Client: How does a binder grip a surface where aromatic rings lie among acidic side chains? It has to cover the greasy patches without leaving buried charges unpaired. My target is a TerB family tellurite resistance protein from a Saprospiraceae bacterium.

Target sequence: MNKQRKPEAFYQKLAYLFYAVADADGKVEKKELVKLHEEVLAIWKAIDDSVDEFNTDLSFEIEAVFDWLEENQFSYKDALTEFKDYALEHRSLFDAEIRSKIMHTCRELAGVYRSISLQEENILHDIDRFLEIL

Starting minibinder: SKTKRKIEKLLKQVEELVEEIKKAETREEIRKIISKLKYLVEKALRIKGIDKGIVKSIKKVLEGNPPDDISKEEASLKIHRLKGVVKFALQQQ

Consultant: Every structure and outcome here comes from a computed prediction of the interface, with nothing measured. Mutations are always in the binder, and I flag target residues as such. Each round is compared with the working design, the best so far.

Client: What does p.Asp51Gln/p.Leu77Phe do?

Consultant: It scores far below the start. Asp51, in a loop, lies against target Trp68 and hydrogen-bonds to target Asn72, while Leu77, on helix 4, meets target Leu41 and Lys45. The larger replacements may fit poorly, but the variant has no reliable placement to inspect.

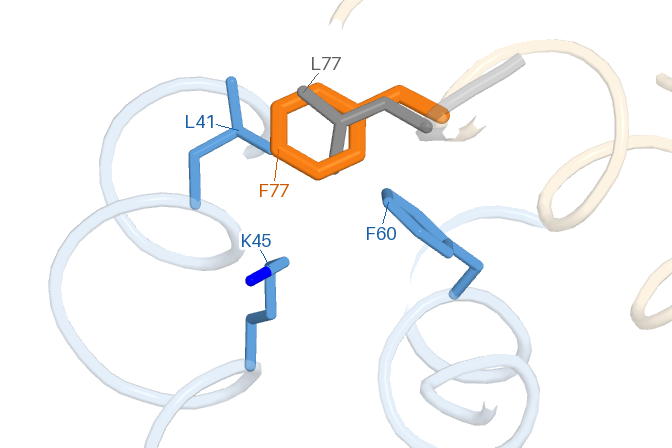
Mutation p.Leu77Phe, with the old side chain gray, the new one orange, and target Leu41, Lys45 and Phe60 blue. Each close-up shows one of several predicted models, with close polar atoms joined by dashes; some don't hold up in repeat predictions, and the text doesn't count them.

Client: And p.Lys52Leu/p.Phe88Pro?

Consultant: That comes out far behind in the prediction, with no dependable binding mode. Lys52 originally touches target Glu71, and Phe88 covers target Ala64, Val65 and Trp68. Proline removes that ring and probably distorts helix 4, though either mutation could contribute.

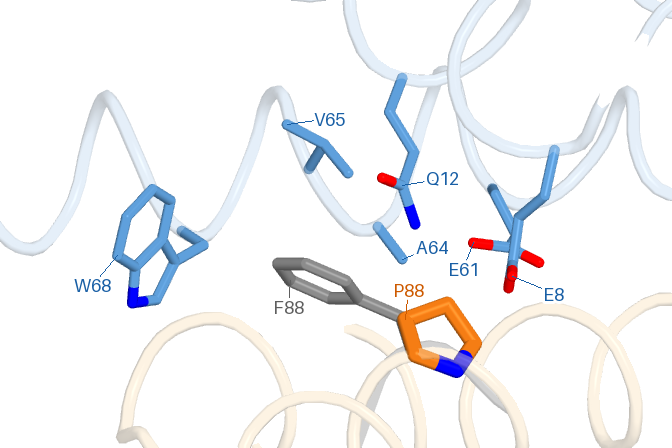
Mutation p.Phe88Pro, overlaid on the earlier pose near target Ala64, Val65 and Trp68.

Client: What about p.Lys60Asn/p.Gln92Asp?

Consultant: It scores below the start. Lys60 forms a salt bridge with target Asp67, and Gln92 rests on target Trp68. Neither shorter replacement holds a consistent contact, and the binder sits differently. Making the binder more negative plausibly suits this acidic surface poorly.

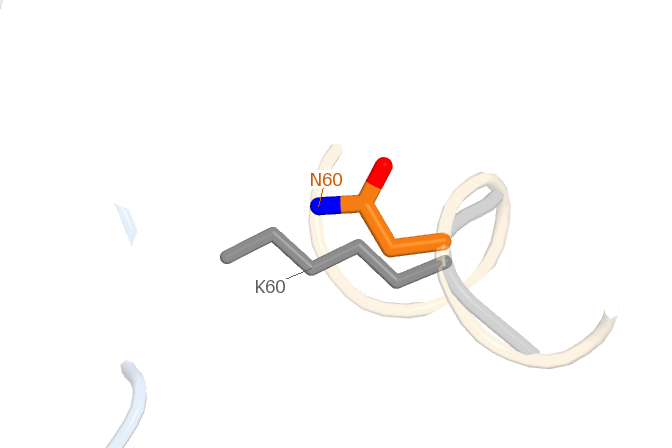
Mutation p.Lys60Asn, with the old binder overlaid on the new pose.

Client: How does p.Val85Thr/p.Lys87Arg fare?

Consultant: It scores above the start and becomes the working design. Lys87 only grazes target Glu8, Leu58 and Glu61, whereas Arg87 forms a salt bridge with target Asp57. Thr85, like valine, just brushes target Ala64, and binder Ile54 now meets target Trp68. Arginine's broad charged tip is a likely contributor, but its effect is not isolated.

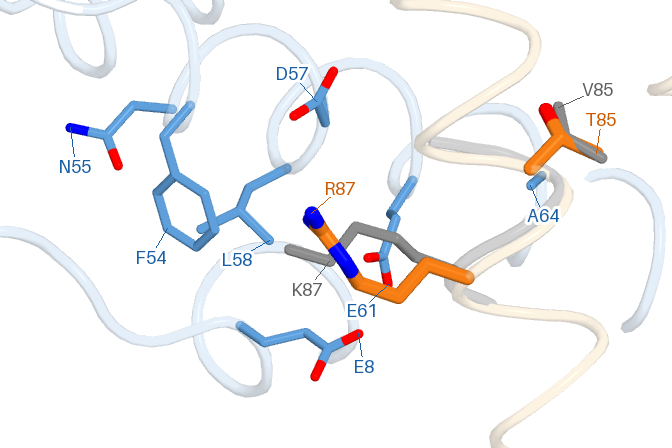
Mutations p.Val85Thr/p.Lys87Arg, with target Asp57, Leu58, Glu61 and Ala64.

Client: What happens with p.Asp51Ile/p.Arg81Tyr?

Consultant: The pair comes out far behind in the prediction and cannot be placed with confidence. Isoleucine's side chain cannot reproduce Asp51's hydrogen bond to target Asn72. Arg81 lies on target Phe60 and pairs with target Glu63, using a charge that tyrosine lacks.

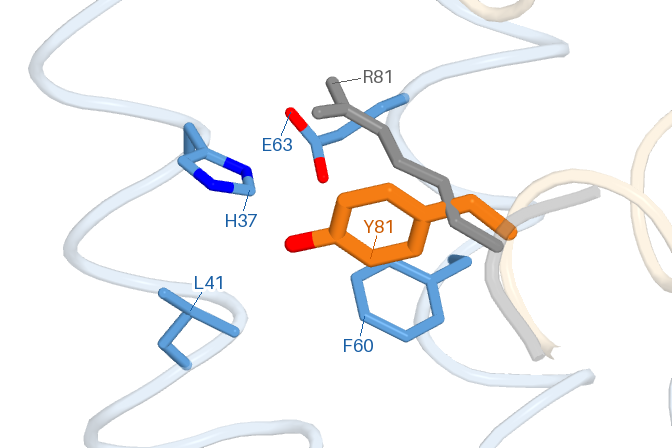
Mutation p.Arg81Tyr, overlaid on the earlier pose near target His37, Phe60 and Glu63.

Client: And p.Asp51Asn/p.Lys60Arg?

Consultant: This comes out ahead in the prediction, and both mutations carry forward. Asn51 keeps the contacts with target Trp68 and Asn72, and Arg60 keeps the bridge to target Asp67. Binder Arg81 gains packing against target His37, as does Thr85 against target Ala64. Shedding a negative charge while preserving shape may help near so many acids.

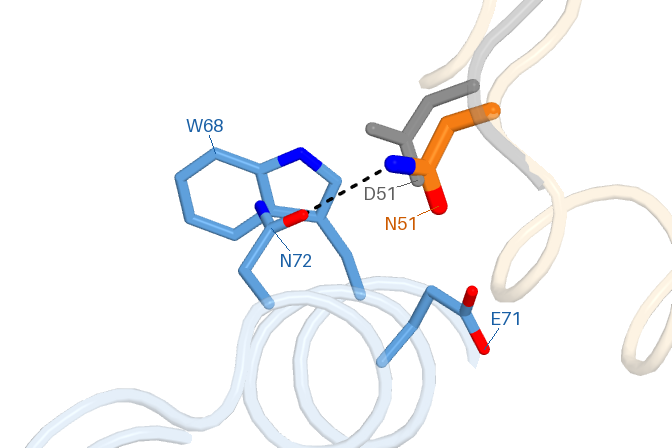
Mutation p.Asp51Asn, with target Trp68, Glu71 and Asn72.

Client: What does p.Ile54Thr/p.Phe88Leu give?

Consultant: It scores far below the working design, and its placement is uncertain. Ile54 and Phe88 both lean on target Trp68, with Phe88 also covering target Ala64 and Val65. A polar threonine and a smaller leucine probably cover this hydrophobic patch less well.

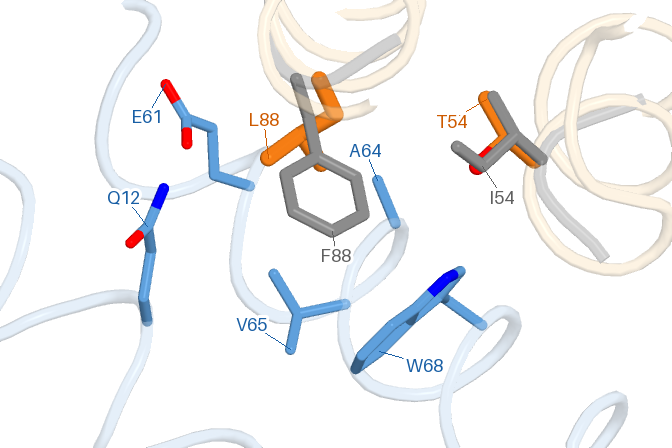
Mutations p.Ile54Thr/p.Phe88Leu, overlaid on the earlier pose near target Ala64, Val65 and Trp68.

Client: How about p.His80Tyr/p.Arg87Leu?

Consultant: In the prediction it falls far behind. His80 sits against target Phe60, but the binder repositions, putting Tyr80 against target Asp67, Trp68 and Glu71. Leu87 finds no lasting partner to replace arginine's bridge to target Asp57. Added bulk, lost charge or both could drive the shift.

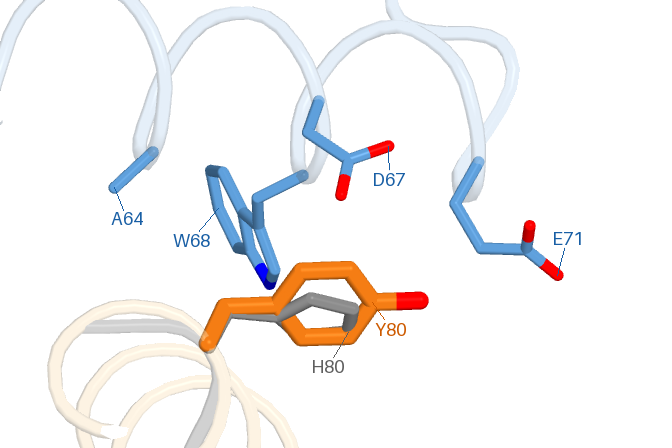
Mutation p.His80Tyr, with the old binder overlaid on the new pose near target Asp67, Trp68 and Glu71.

Client: And p.His80Ala/p.Gln92Leu?

Consultant: It scores above the working design and replaces it. Ala80 retains histidine's contact with target Phe60 and adds target Asp57. Leu92 stays on target Trp68, whose ring may prefer a nonpolar neighbor. Elsewhere, Lys22 reaches target Phe54, Arg87 adds a bridge to target Glu61, and Ile54 trades target Trp68 for target Ala64. The gain cannot be assigned to either mutation alone.

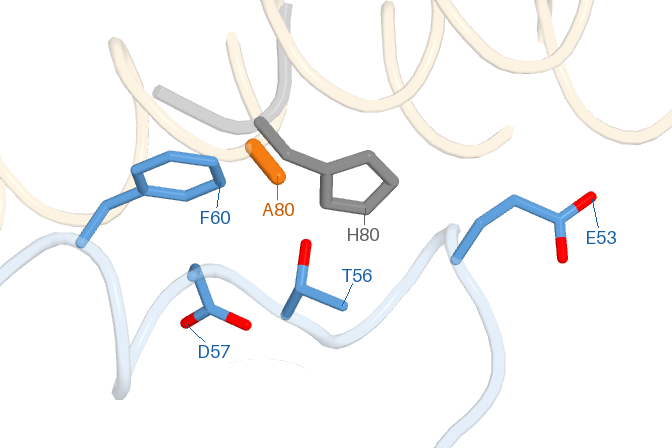
Mutation p.His80Ala, with target Thr56, Asp57 and Phe60.

Client: What comes of p.Ser57Lys/p.Arg81Asn?

Consultant: It comes out far behind in the prediction, without a trustworthy arrangement. Binder Ser57 fits against target Ala64 and hydrogen-bonds to target Asp67, where lysine may be too long. Asparagine may be too short to replace Arg81 across target His37, Phe60 and Glu63.

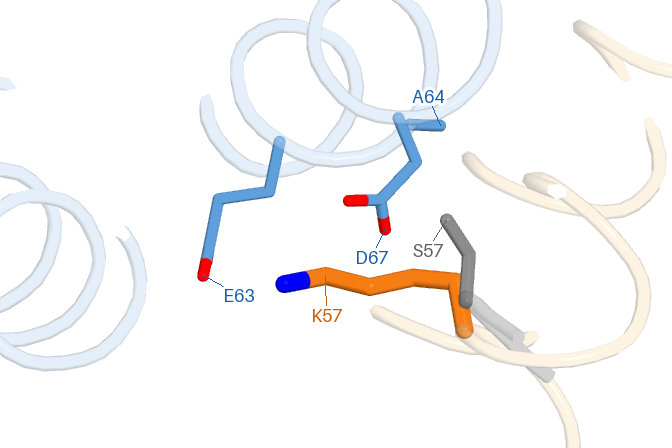
Mutation p.Ser57Lys, overlaid on the earlier pose near target Glu63, Ala64 and Asp67.

Client: What about p.Ser57Thr/p.Ala80Met?

Consultant: It scores about level, so the working design stays. Thr57 preserves serine's contacts, presumably helped by their shared hydroxyl. Met80 keeps alanine's partners and adds target Phe54, Asn55 and Thr56, while binder Lys56 gains a bridge to target Glu70. The contacts do not explain why no benefit follows.

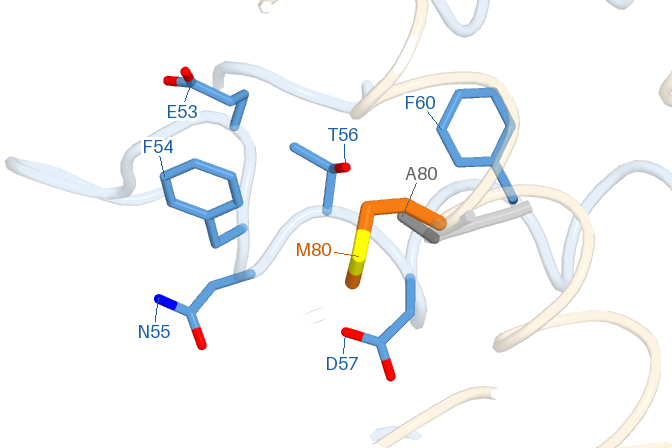
Mutation p.Ala80Met, with target Phe54, Asn55, Thr56, Asp57 and Phe60.

Client: And p.Leu77Tyr/p.Arg87Glu?

Consultant: This pair scores far below the working design, with no reliable pose. Glutamate likely repels target Asp57 and Glu61, the acids that Arg87 bridges. Tyrosine may also crowd Leu77's place against target Lys45, Thr56 and Phe60.

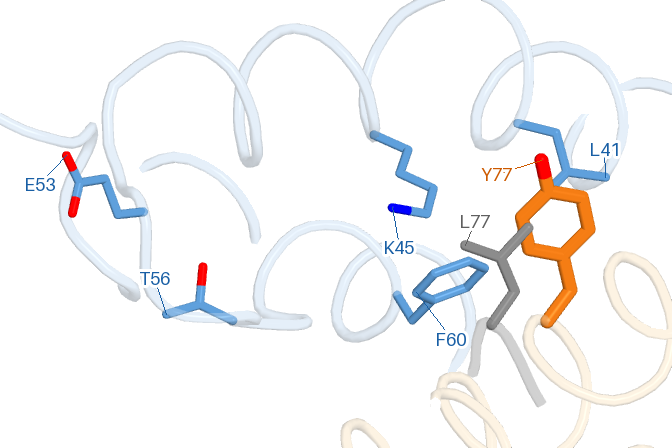
Mutation p.Leu77Tyr, with target Leu41, Lys45, Thr56 and Phe60.

Client: How does p.Lys22Arg/p.Arg81His do?

Consultant: The prediction is roughly a tie, and neither mutation is kept. Arg22 stays on target Phe54 and adds a bridge to target Asp52. His81 holds target Phe60 but loses target His37 and Glu63. Binder Glu73 also comes near the like-charged target Glu53, and binder Ser57 leaves target Ala64. Gains and losses may cancel.

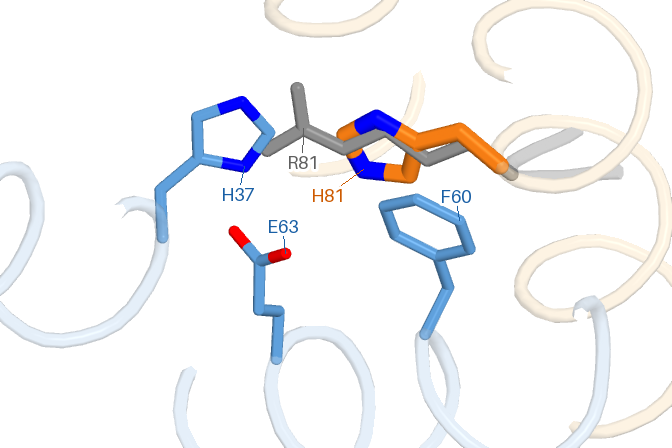
Mutation p.Arg81His, with target His37, Phe60 and Glu63.

Client: What does p.Ala80Tyr/p.Gly84Lys do?

Consultant: It lands far behind in the prediction, with its docking unresolved. Ala80 nestles against target Asp57 and Phe60, and Gly84 skims target Asp57 and Glu61. Lysine's charge should suit those acids, so lack of room for one or both replacements is a reasonable guess.

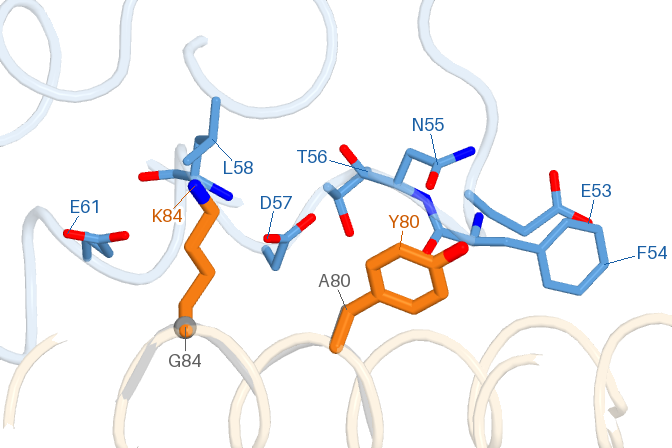
Mutations p.Ala80Tyr/p.Gly84Lys, overlaid on the earlier pose near target Thr56, Asp57 and Glu61.

Client: And p.Ala80Glu/p.Gln91Lys?

Consultant: That scores below the working design. Lys91 keeps glutamine's hydrogen bond to target Gln12 and adds a bridge to target Glu8. Glu80 keeps alanine's contacts and adds target Thr56, but brings a negative charge beside target Asp57. That repulsion may outweigh the new bridge.

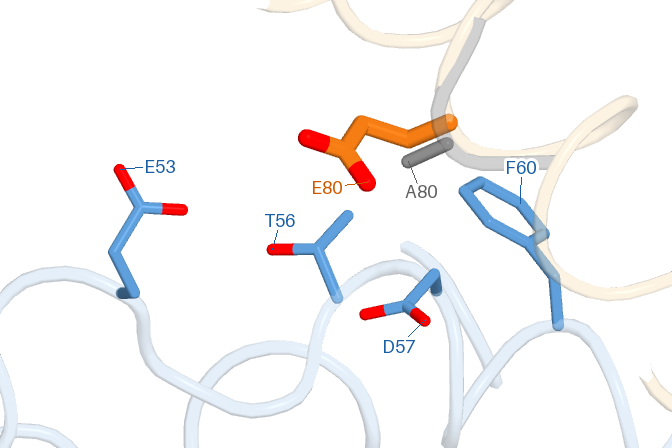
Mutation p.Ala80Glu, with target Glu53, Thr56, Asp57 and Phe60.

Client: What about p.Lys56Asp/p.Arg87Tyr?

Consultant: It comes out far behind in the prediction, and no convincing complex emerges. Lys56 pairs with target Glu71, and Arg87 with target Asp57 and Glu61. Reversing one charge and removing the other probably costs attraction on both helices.

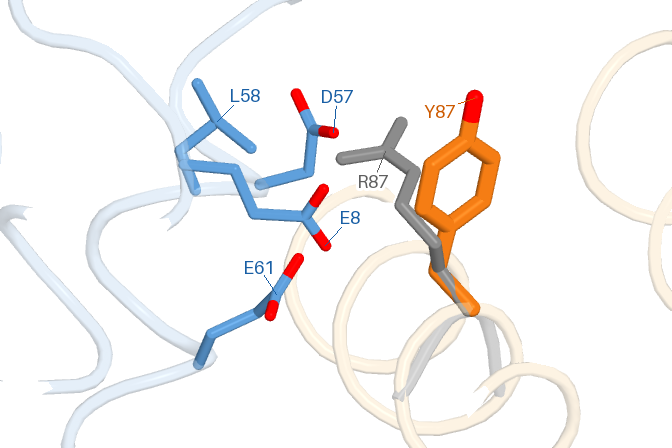
Mutation p.Arg87Tyr, overlaid on the earlier pose near target Asp57, Leu58 and Glu61.

Client: Which design is best overall?

Consultant: The one carrying p.Asp51Asn/p.Lys60Arg/p.His80Ala/p.Val85Thr/p.Lys87Arg/p.Gln92Leu, which scores far above the start and has a confidently predicted interface.

Final sequence: SKTKRKIEKLLKQVEELVEEIKKAETREEIRKIISKLKYLVEKALRIKGINKGIVKSIKRVLEGNPPDDISKEEASLKIARLKGTVRFALQLQ

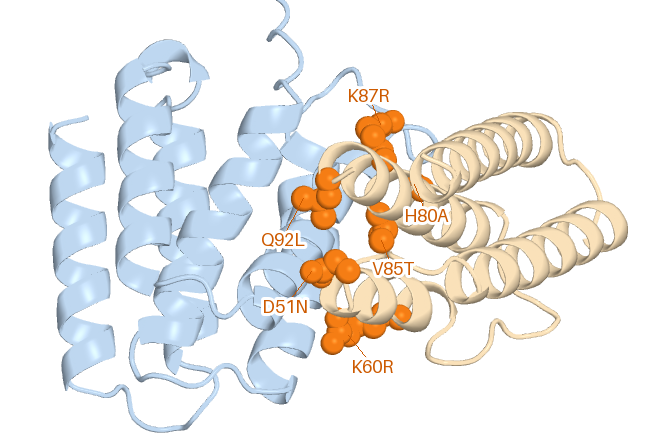
The final complex, with the target pale blue, the binder pale orange, and side chains that differ from the start as orange spheres.

Client: So what does this target want from a binder?

Consultant: The predictions favor hydrophobic packing bordered by positive charges, though paired mutations make each position's preference an inference. Binder Phe88, Leu92 and Ile54 together cover target Ala64, Val65 and Trp68. Binder Leu77, Ala80 and Arg81 surround target Phe60. Around these patches, Arg87 pairs with target Asp57 and Glu61, Arg60 with target Asp67, Lys56 with target Glu71, and Arg81 with target Glu63, although that last bridge can be lost without net cost alongside Arg22.

They also favor a compact hydrogen-bonding residue at binder position 51, serine or threonine at 57, and alanine or flexible methionine at 80. They disfavor variants that replace Phe88, strip positive charge from binder positions 56, 60 or 87, put acids at 80 or 92, or bring large rings to 77 or 80. Extra contacts alone do not guarantee a better prediction.